Designing a minibinder for a Pseudoalteromonas MntA antitoxin

The target is a type VII toxin-antitoxin system MntA family adenylyltransferase antitoxin from Pseudoalteromonas.

Target sequence: MTSAIEQRIVTFLLKHIEGIKLIYLFGSHSKGTANNNSDIDIAIMSLQPLDNVLRFNIAQQLAIELDSDIDLVDLNSASTVLQMQVISTGKKLFGESVFDITYAAQIYSMYGRLQEDRQEIINDFKNEYN

Starting binder sequence: HDEFFEYFRADGLSDEVYEAIFDAALHYYVRGRNEEVLRALFRNLSDEQFETVARAAYDYLLDELGVSEELAQRFDDFLREVYRRAKQ

Here is the predicted structure of the unmutated complex.
């Protein structure tokens, strides 16, 4: 995906959605984009959850603008697993570094609690030979 | 009143962010998994912020966990390699 198309996405979303803090490009950029036409998966975070009807309508308007299929995800309502996937494999198109780092840290903390006990990891580290 | 959004009122990295980076790095070192998590956390750091994080982690390992200097240095080397790769 080109830098010009990325900037068009950012400009469009900032114009039509108030209060955006983050915009990420994720997911299908690695699958369909290499071949012929691209599906464009976009995730946003705003201070307030985005109304589902509005989100759908904005995605359709952007799809017309870019002549591409658009999947627009609101991170406020996404599962922790999906949020983790977006921040770990996605490309940030918009957002202040402090907000982005803080958000990623929070998601990791929730995801880490789902995966393994922190104390067990510390104990295994300390017991490594050296 | 959402506690999530109060985090970014800080001008720099909070203790919570340092802890999350340390936990992600330790998890990757010990388990060999979730490199993507650590790279995501590193992606937005400046080199100066990374140096602050790396020093805090090194001091924590020595002072709070009481590990050997050799183990702390191996972890520091590991952390810097992952950071270098995340910035490329």

All structures and binding effects described here are computed predictions, not measurements.

Trial 1. How does A40G/L61Y, in binder helices 2 and 3, compare with the running best, at this point the starting design? Result: It probably underperforms. Neither version has a reliable placement on the target, so contacts cannot explain the drop. In general, glycine destabilizes helices, and tyrosine needs more room than leucine. The edits are dropped.

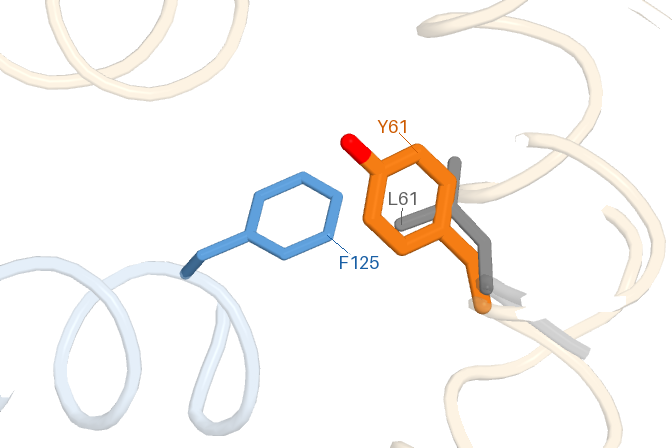
Binder edit L61Y near target F125, with the old side chain in gray, the new one in orange and target residues in blue. In every panel, a dashed line is a polar contact in that particular model; the description keeps to bonds found in a majority of the models.

Trial 2. Is the interaction with the target likely to be reinforced by L45F/F75V, in a binder loop and helix 4? Result: No, it is likely undermined. One hydrophobic side chain grows and another shrinks, which might disturb the binder's own packing, but the binding geometry remains too uncertain to tell. The starting design stays.

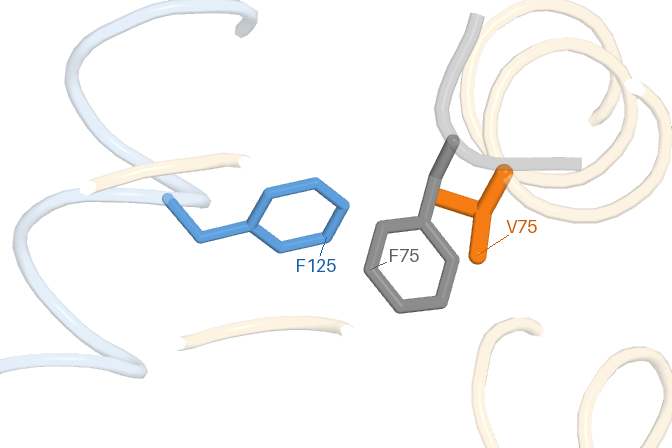
Binder edit F75V beside target F125.

Trial 3. Does E3A/H27F, in the binder's opening loop and helix 1, sacrifice binding strength? Result: No, predicted strength is roughly preserved. Removing a negative charge and adding a more hydrophobic ring still leaves the binder without a well-defined place on the target. Neither edit is kept.

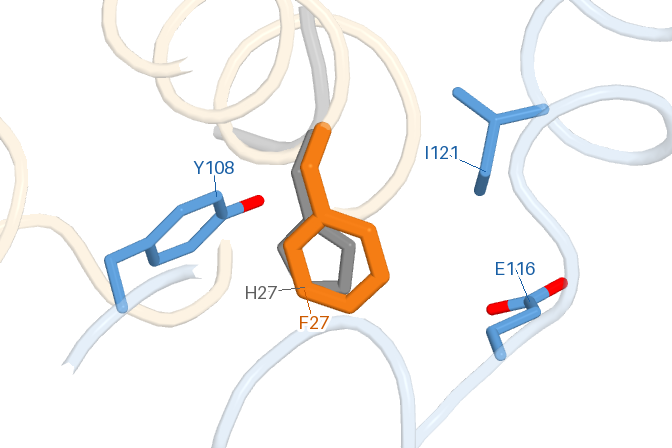
Binder edit H27F with target Y108, E116 and I121.

Trial 4. How does F8L/E36N, in the binder's opening loop and helix 2, compare with the running best? Result: It probably matches it. Leucine keeps position 8 hydrophobic, while asparagine makes position 36 shorter and neutral. No dependable interface emerges, and the starting design remains.

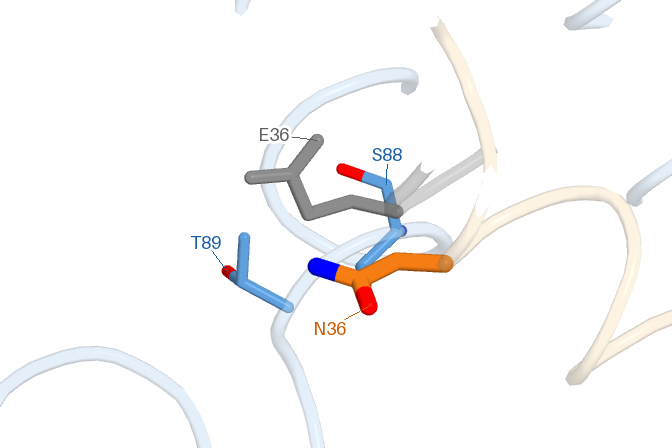
Binder edit E36N near target S88 and T89.

Trial 5. Is the interaction likely to be reinforced by Y7R/L71Q, in the binder's opening loop and helix 4? Result: No, it is likely left as is. Both edits make the binder more polar, but with its position unresolved, this says little about what the target prefers. They are set aside.

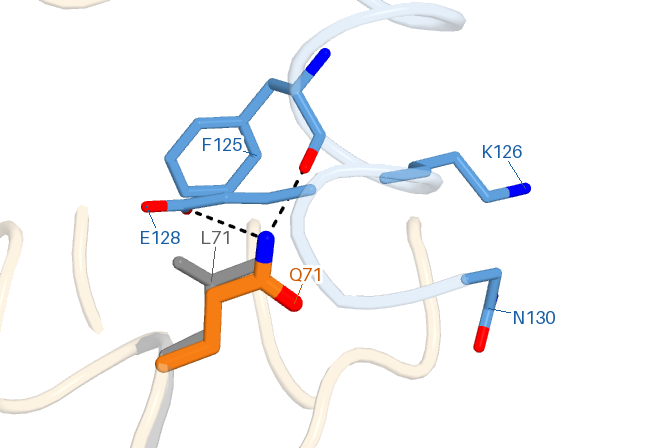
Binder edit L71Q with target F125, K126, E128 and N130.

Trial 6. Does R31E/E70K, in binder helices 1 and 4, sacrifice binding strength? Result: Yes, strength is predicted to fall. The two charge reversals leave the net charge unchanged, so where the charges sit may matter, though there are no trustworthy contacts to show why. Both are discarded.

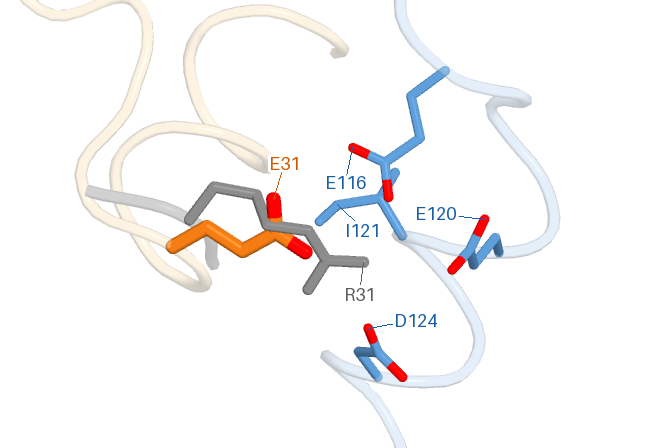
Binder edit R31E with target E116, E120, I121 and D124.

Trial 7. How does H27D/N44R, in binder helices 1 and 2, compare with the running best? Result: It probably outperforms it by a wide margin. The binder now settles into a defined position, with D27 against target L114. Binder R44 forms a salt bridge with target D100, hydrogen-bonds to the backbone of I87, and lies against I87, D100, I101 and A104. Arginine plausibly suits this site because its long stem covers nonpolar surface while its charged tip reaches the acid. The edits arrive together, so neither can take sole credit. Both are carried forward in the new running best.

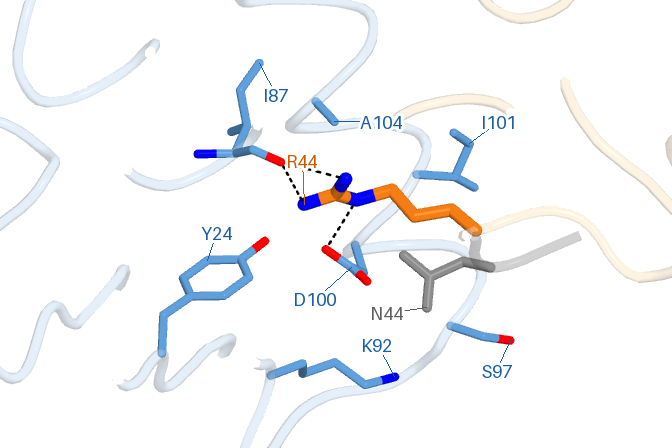
Binder edit N44R with target Y24, I87, D100, I101 and A104 among the residues drawn.

Trial 8. Is the interaction likely to be reinforced by V17L/L71F, in binder helices 1 and 4? Result: No, it is likely undermined severely. In the running best, binder V17 rests on target T102 and A105, and binder L71 on target F125 and Y129. With both side chains enlarged, the binder no longer docks convincingly. One or both sites may lack room for the extra bulk. The edits are dropped.

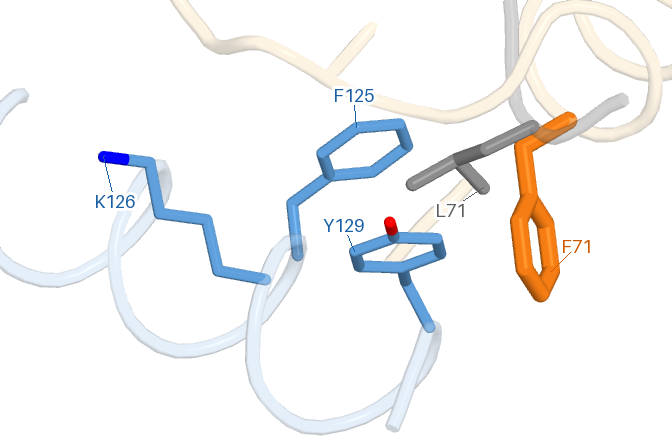
Binder edit L71F with target F125, K126 and Y129.

Trial 9. Does V17N/L71R, in binder helices 1 and 4, sacrifice binding strength? Result: Yes, predicted strength declines. Binder N17 keeps target A105 but loses T102. Binder R71 still meets target F125 and hydrogen-bonds to the backbone of F125 and K126, but leaves Y129. Elsewhere, binder L41 gains target Y108, while binder R43 loses its hydrogen bond to the target S88 backbone. The new polar contacts seem not to repay what is lost. Together with trial 8, this suggests that both size and hydrophobicity matter at one or both sites, and V17 and L71 stay.

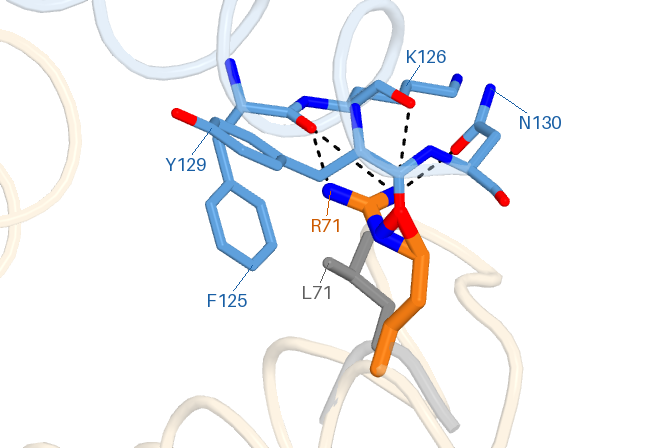
Binder edit L71R with target F125, K126, Y129 and N130.

Trial 10. How does R44K/L65D, in binder helices 2 and 3, compare with the running best? Result: It probably matches it. Binder K44 retains the salt bridge to target D100 and the packing on I101 and A104, exchanging I87 for a hydrogen bond to Y24. Binder D65 gives up leucine's contact with target I122 and makes a backbone hydrogen bond to K126. Binder E64 takes up I122, binder R31 reaches target D124, and binder L26 shifts from target F125 to R118, while the bond from binder R43 to target S88 disappears. Lysine appears able to stand in for arginine, although gains and losses could be cancelling. Neither edit is adopted.

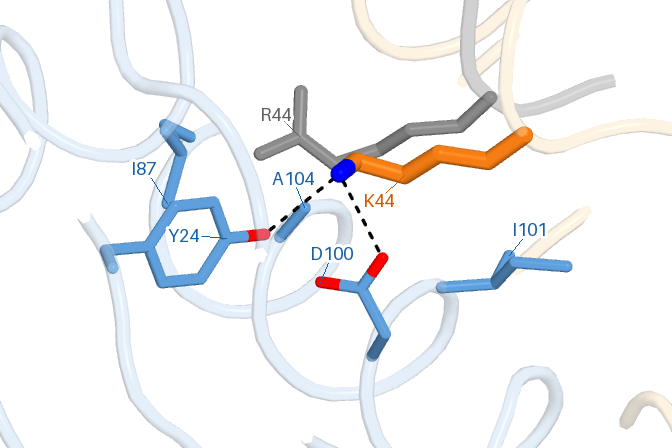
Binder edit R44K with target Y24, I87, D100, I101 and A104.

Trial 11. Is the interaction likely to be reinforced by V30A/R44K, in binder helices 1 and 2? Result: No, it is likely much weakened. Binder K44 makes the same contacts as in trial 10, and binder R43 again lets go of target S88. The new feature is binder position 30, where valine sits against target I121 and F125 but alanine only grazes them. That lost hydrophobic packing is the likelier cause, though V30A is not tested alone. The running best stands.

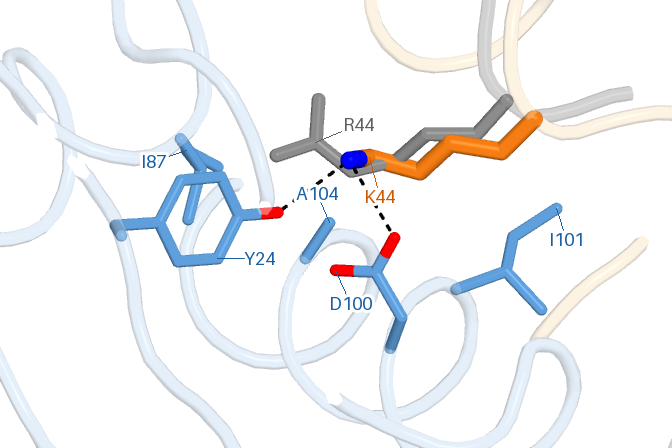
Binder edit R44K amid target Y24, I87, D100, I101 and A104.

Trial 12. Does A40Y/L65M, in binder helices 2 and 3, sacrifice binding strength? Result: Yes, the predicted loss is large. Binder A40 touches only target S88, whereas Y40 spreads over I87, S88, G90 and A104 and hydrogen-bonds to D100. Binder M65 keeps target I122 and adds a backbone hydrogen bond to K126. However, binder R43 and R44 lose their bonds to the target backbone at S88 and I87, and R44 loses target A104. The tyrosine may be crowding its neighbours out of a site they already fill well. The edits are rejected.

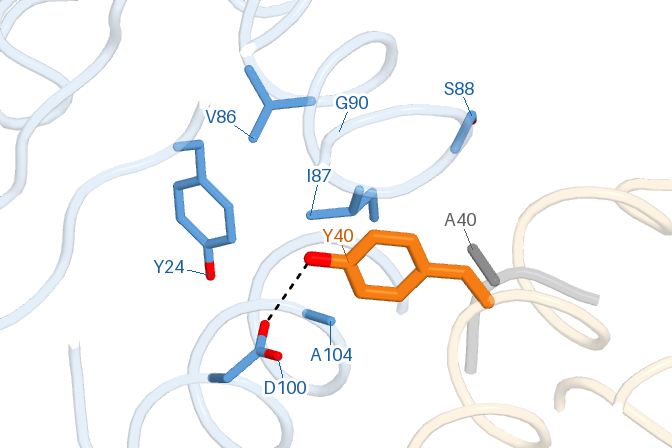
Binder edit A40Y with target residues including I87, S88, G90, D100 and A104.

Trial 13. How does A20V/R33K, in binder helix 1 and the following loop, compare with the running best? Result: It probably underperforms badly. Binder V20 adds target S109 to alanine's contact with A105, but binder V17 loses A105, as if the larger side chain nudges the helix away. Binder K33 fails to keep arginine's salt bridge with target D117, perhaps for lack of reach. Binder D27 and L41 gain target I121 and Y108, respectively, evidently without compensating. Either edit could be responsible, and neither is kept.

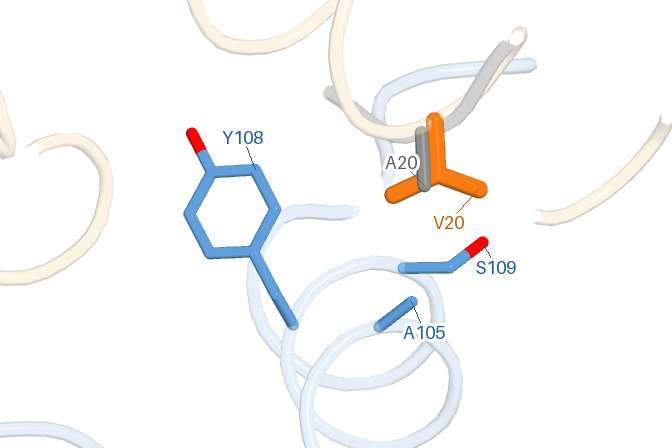
Binder edit A20V with target A105, Y108 and S109.

Trial 14. Is the interaction likely to be reinforced by E36D/T52A, in binder helices 2 and 3? Result: Yes, it is likely reinforced. Neither original residue has a lasting contact with the target. Binder D36 just brushes target S88, and binder A52 makes no stable contact, but binder E16 gains a hydrogen bond to target Q106. The edited residues' contacts do not explain the gain. It may be indirect, since alanine favors a helix more than threonine does. Both edits join the running best.

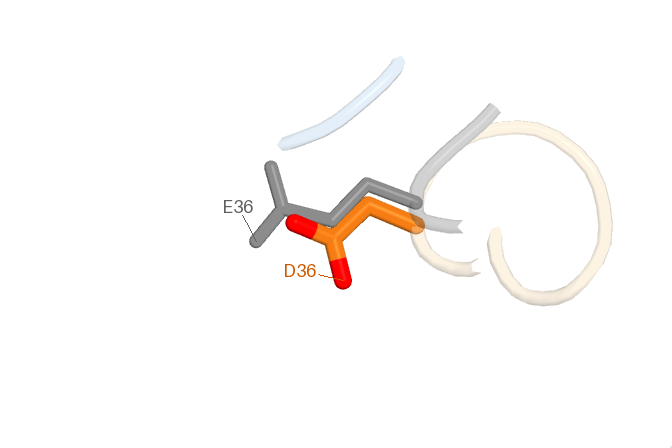
Binder edit E36D, with no target residue close enough to be drawn.

Trial 15. Does Y18A/V37I, in binder helices 1 and 2, sacrifice binding strength? Result: Yes, strength is expected to drop. Binder position 18 holds no regular target contact in either form. Binder I37 keeps valine's packing on target M84 and Y108 and adds Y111. Binder L13, L41 and R44 also gain packing, but E16, A20 and A40 lose target Q106, A105 and S88, respectively. The larger residue may shift the binder, or removing tyrosine may loosen its fold. The edits are dropped.

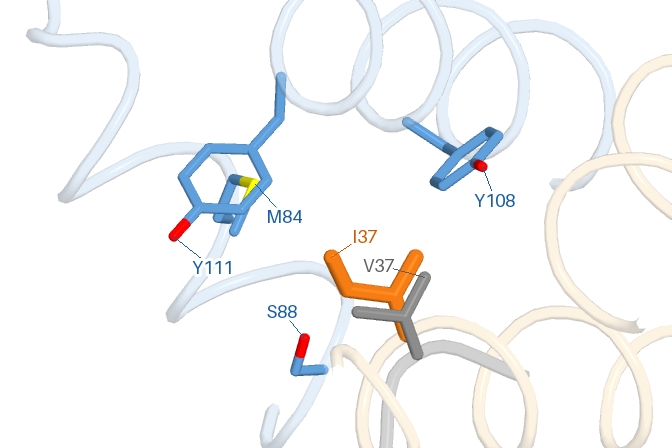
Binder edit V37I with target M84, S88, Y108 and Y111.

Trial 16. How does R43E/Y60N, in binder helices 2 and 3, compare with the running best? Result: It probably falls far short. Binder R43 donates a hydrogen bond to the target S88 backbone, which a glutamate side chain cannot do, and E43 finds no lasting partner. Binder N60 loses tyrosine's faint contact with target R118, and binder L71 separates from target E128. The charge reversal is a plausible cause, but removing the ring may also matter. Neither edit is retained.

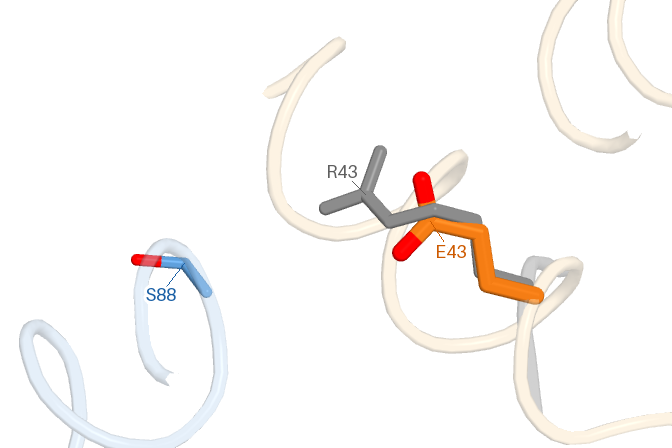
Binder edit R43E beside target S88.

Trial 17. Is the interaction likely to be reinforced by R33P/A40G, in a binder loop and helix 2? Result: No, it is likely undermined sharply. Binder R33 only skims target I121 in the current running best, and proline loses even that. Binder G40 replaces alanine's packing on target S88 with glancing contacts to I87 and S88. Binder R31 switches its salt bridge from target D124 to D117, binder L41 loses target I101, and binder R44 gains packing on target I87. Proline restricts the backbone and glycine loosens it, so either might unsettle helix 2. Both are discarded.

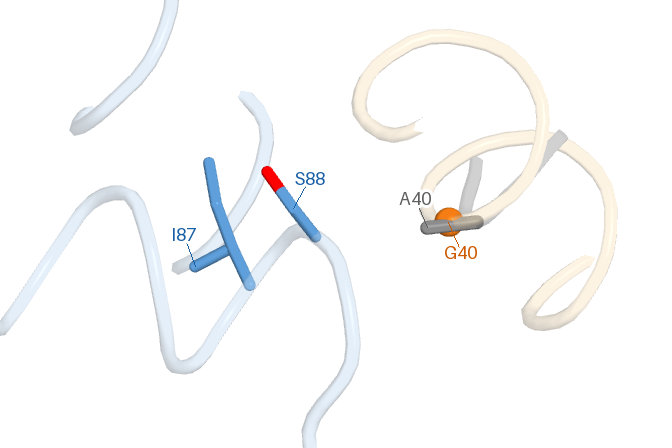
Binder edit A40G with target I87 and S88.

Trial 18. Does L13E/R43Q, in the binder's opening loop and helix 2, sacrifice binding strength? Result: Yes, predicted strength falls steeply. Binder E13 loses leucine's light touch on target I101, and binder Q43 does not reproduce arginine's bond to the target S88 backbone. Binder V17 and L41 also lose target T102 and I101, respectively. A charge beside this nonpolar patch may be unwelcome. Both replacements for R43 are shorter and lack its positive charge, which suggests arginine matters here, although trial 10 loses the same bond with no net penalty. The edits are not kept.

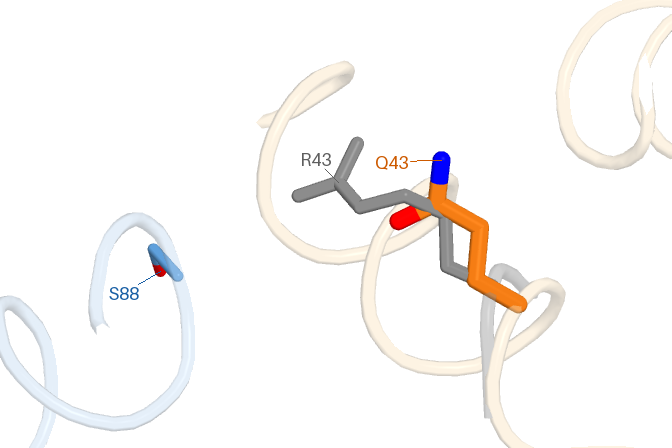
Binder edit R43Q beside target S88.

The best design overall comes from trial 14 and carries H27D/E36D/N44R/T52A. It is predicted to bind far better than the starting design, with a confidently modelled interface.

Final binder sequence: HDEFFEYFRADGLSDEVYEAIFDAALDYYVRGRNEDVLRALFRRLSDEQFEAVARAAYDYLLDELGVSEELAQRFDDFLREVYRRAKQ

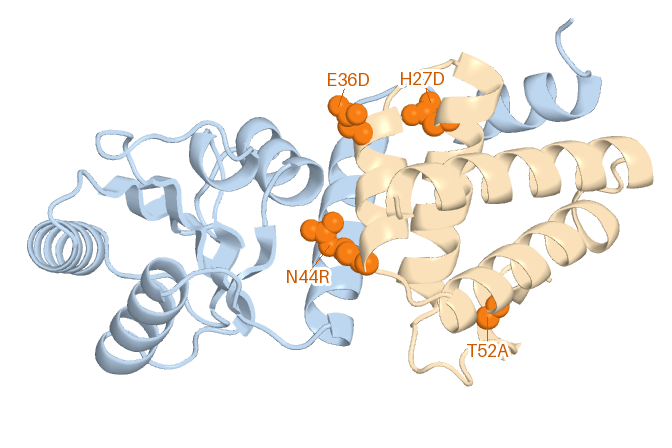
The whole final complex, with the target in pale blue, the binder in pale orange and side chains that differ from the start as orange spheres.

The predictions favor a binder that covers two largely hydrophobic areas of this target. The first, around target M84, I101, A104, A105 and Y108, takes small or medium nonpolar side chains: binder V17, A20, A24, V37, L41 and L45, with A40 against target S88. The second, around target I121, I122 and F125, is met by binder L26, Y29, V30, L61, L65, V67, L71 and F75. Valine at 30 appears important, whereas 65 seems more tolerant.

At the edges, the predictions favor a long, positively charged residue at binder 44 facing target D100, and arginine at 43 reaching the target S88 backbone. Binder D23, R31 and R74 form salt bridges with target R118, D124 and E128, respectively, and binder E16 hydrogen-bonds to target Q106. Binder D27, D36 and A52 belong to favorable pairs, but their individual roles are unresolved.

Because every trial pairs two edits, the cautions are inferences. The predictions argue against extra bulk at binder 17, 20, 37, 40 and 71, polar replacements at 13, 17 and 71, trimming V30, glycine at 40, and replacing R33 or R43. A larger side chain that touches more of the target tends to bring no predicted benefit when its neighbours lose their hold.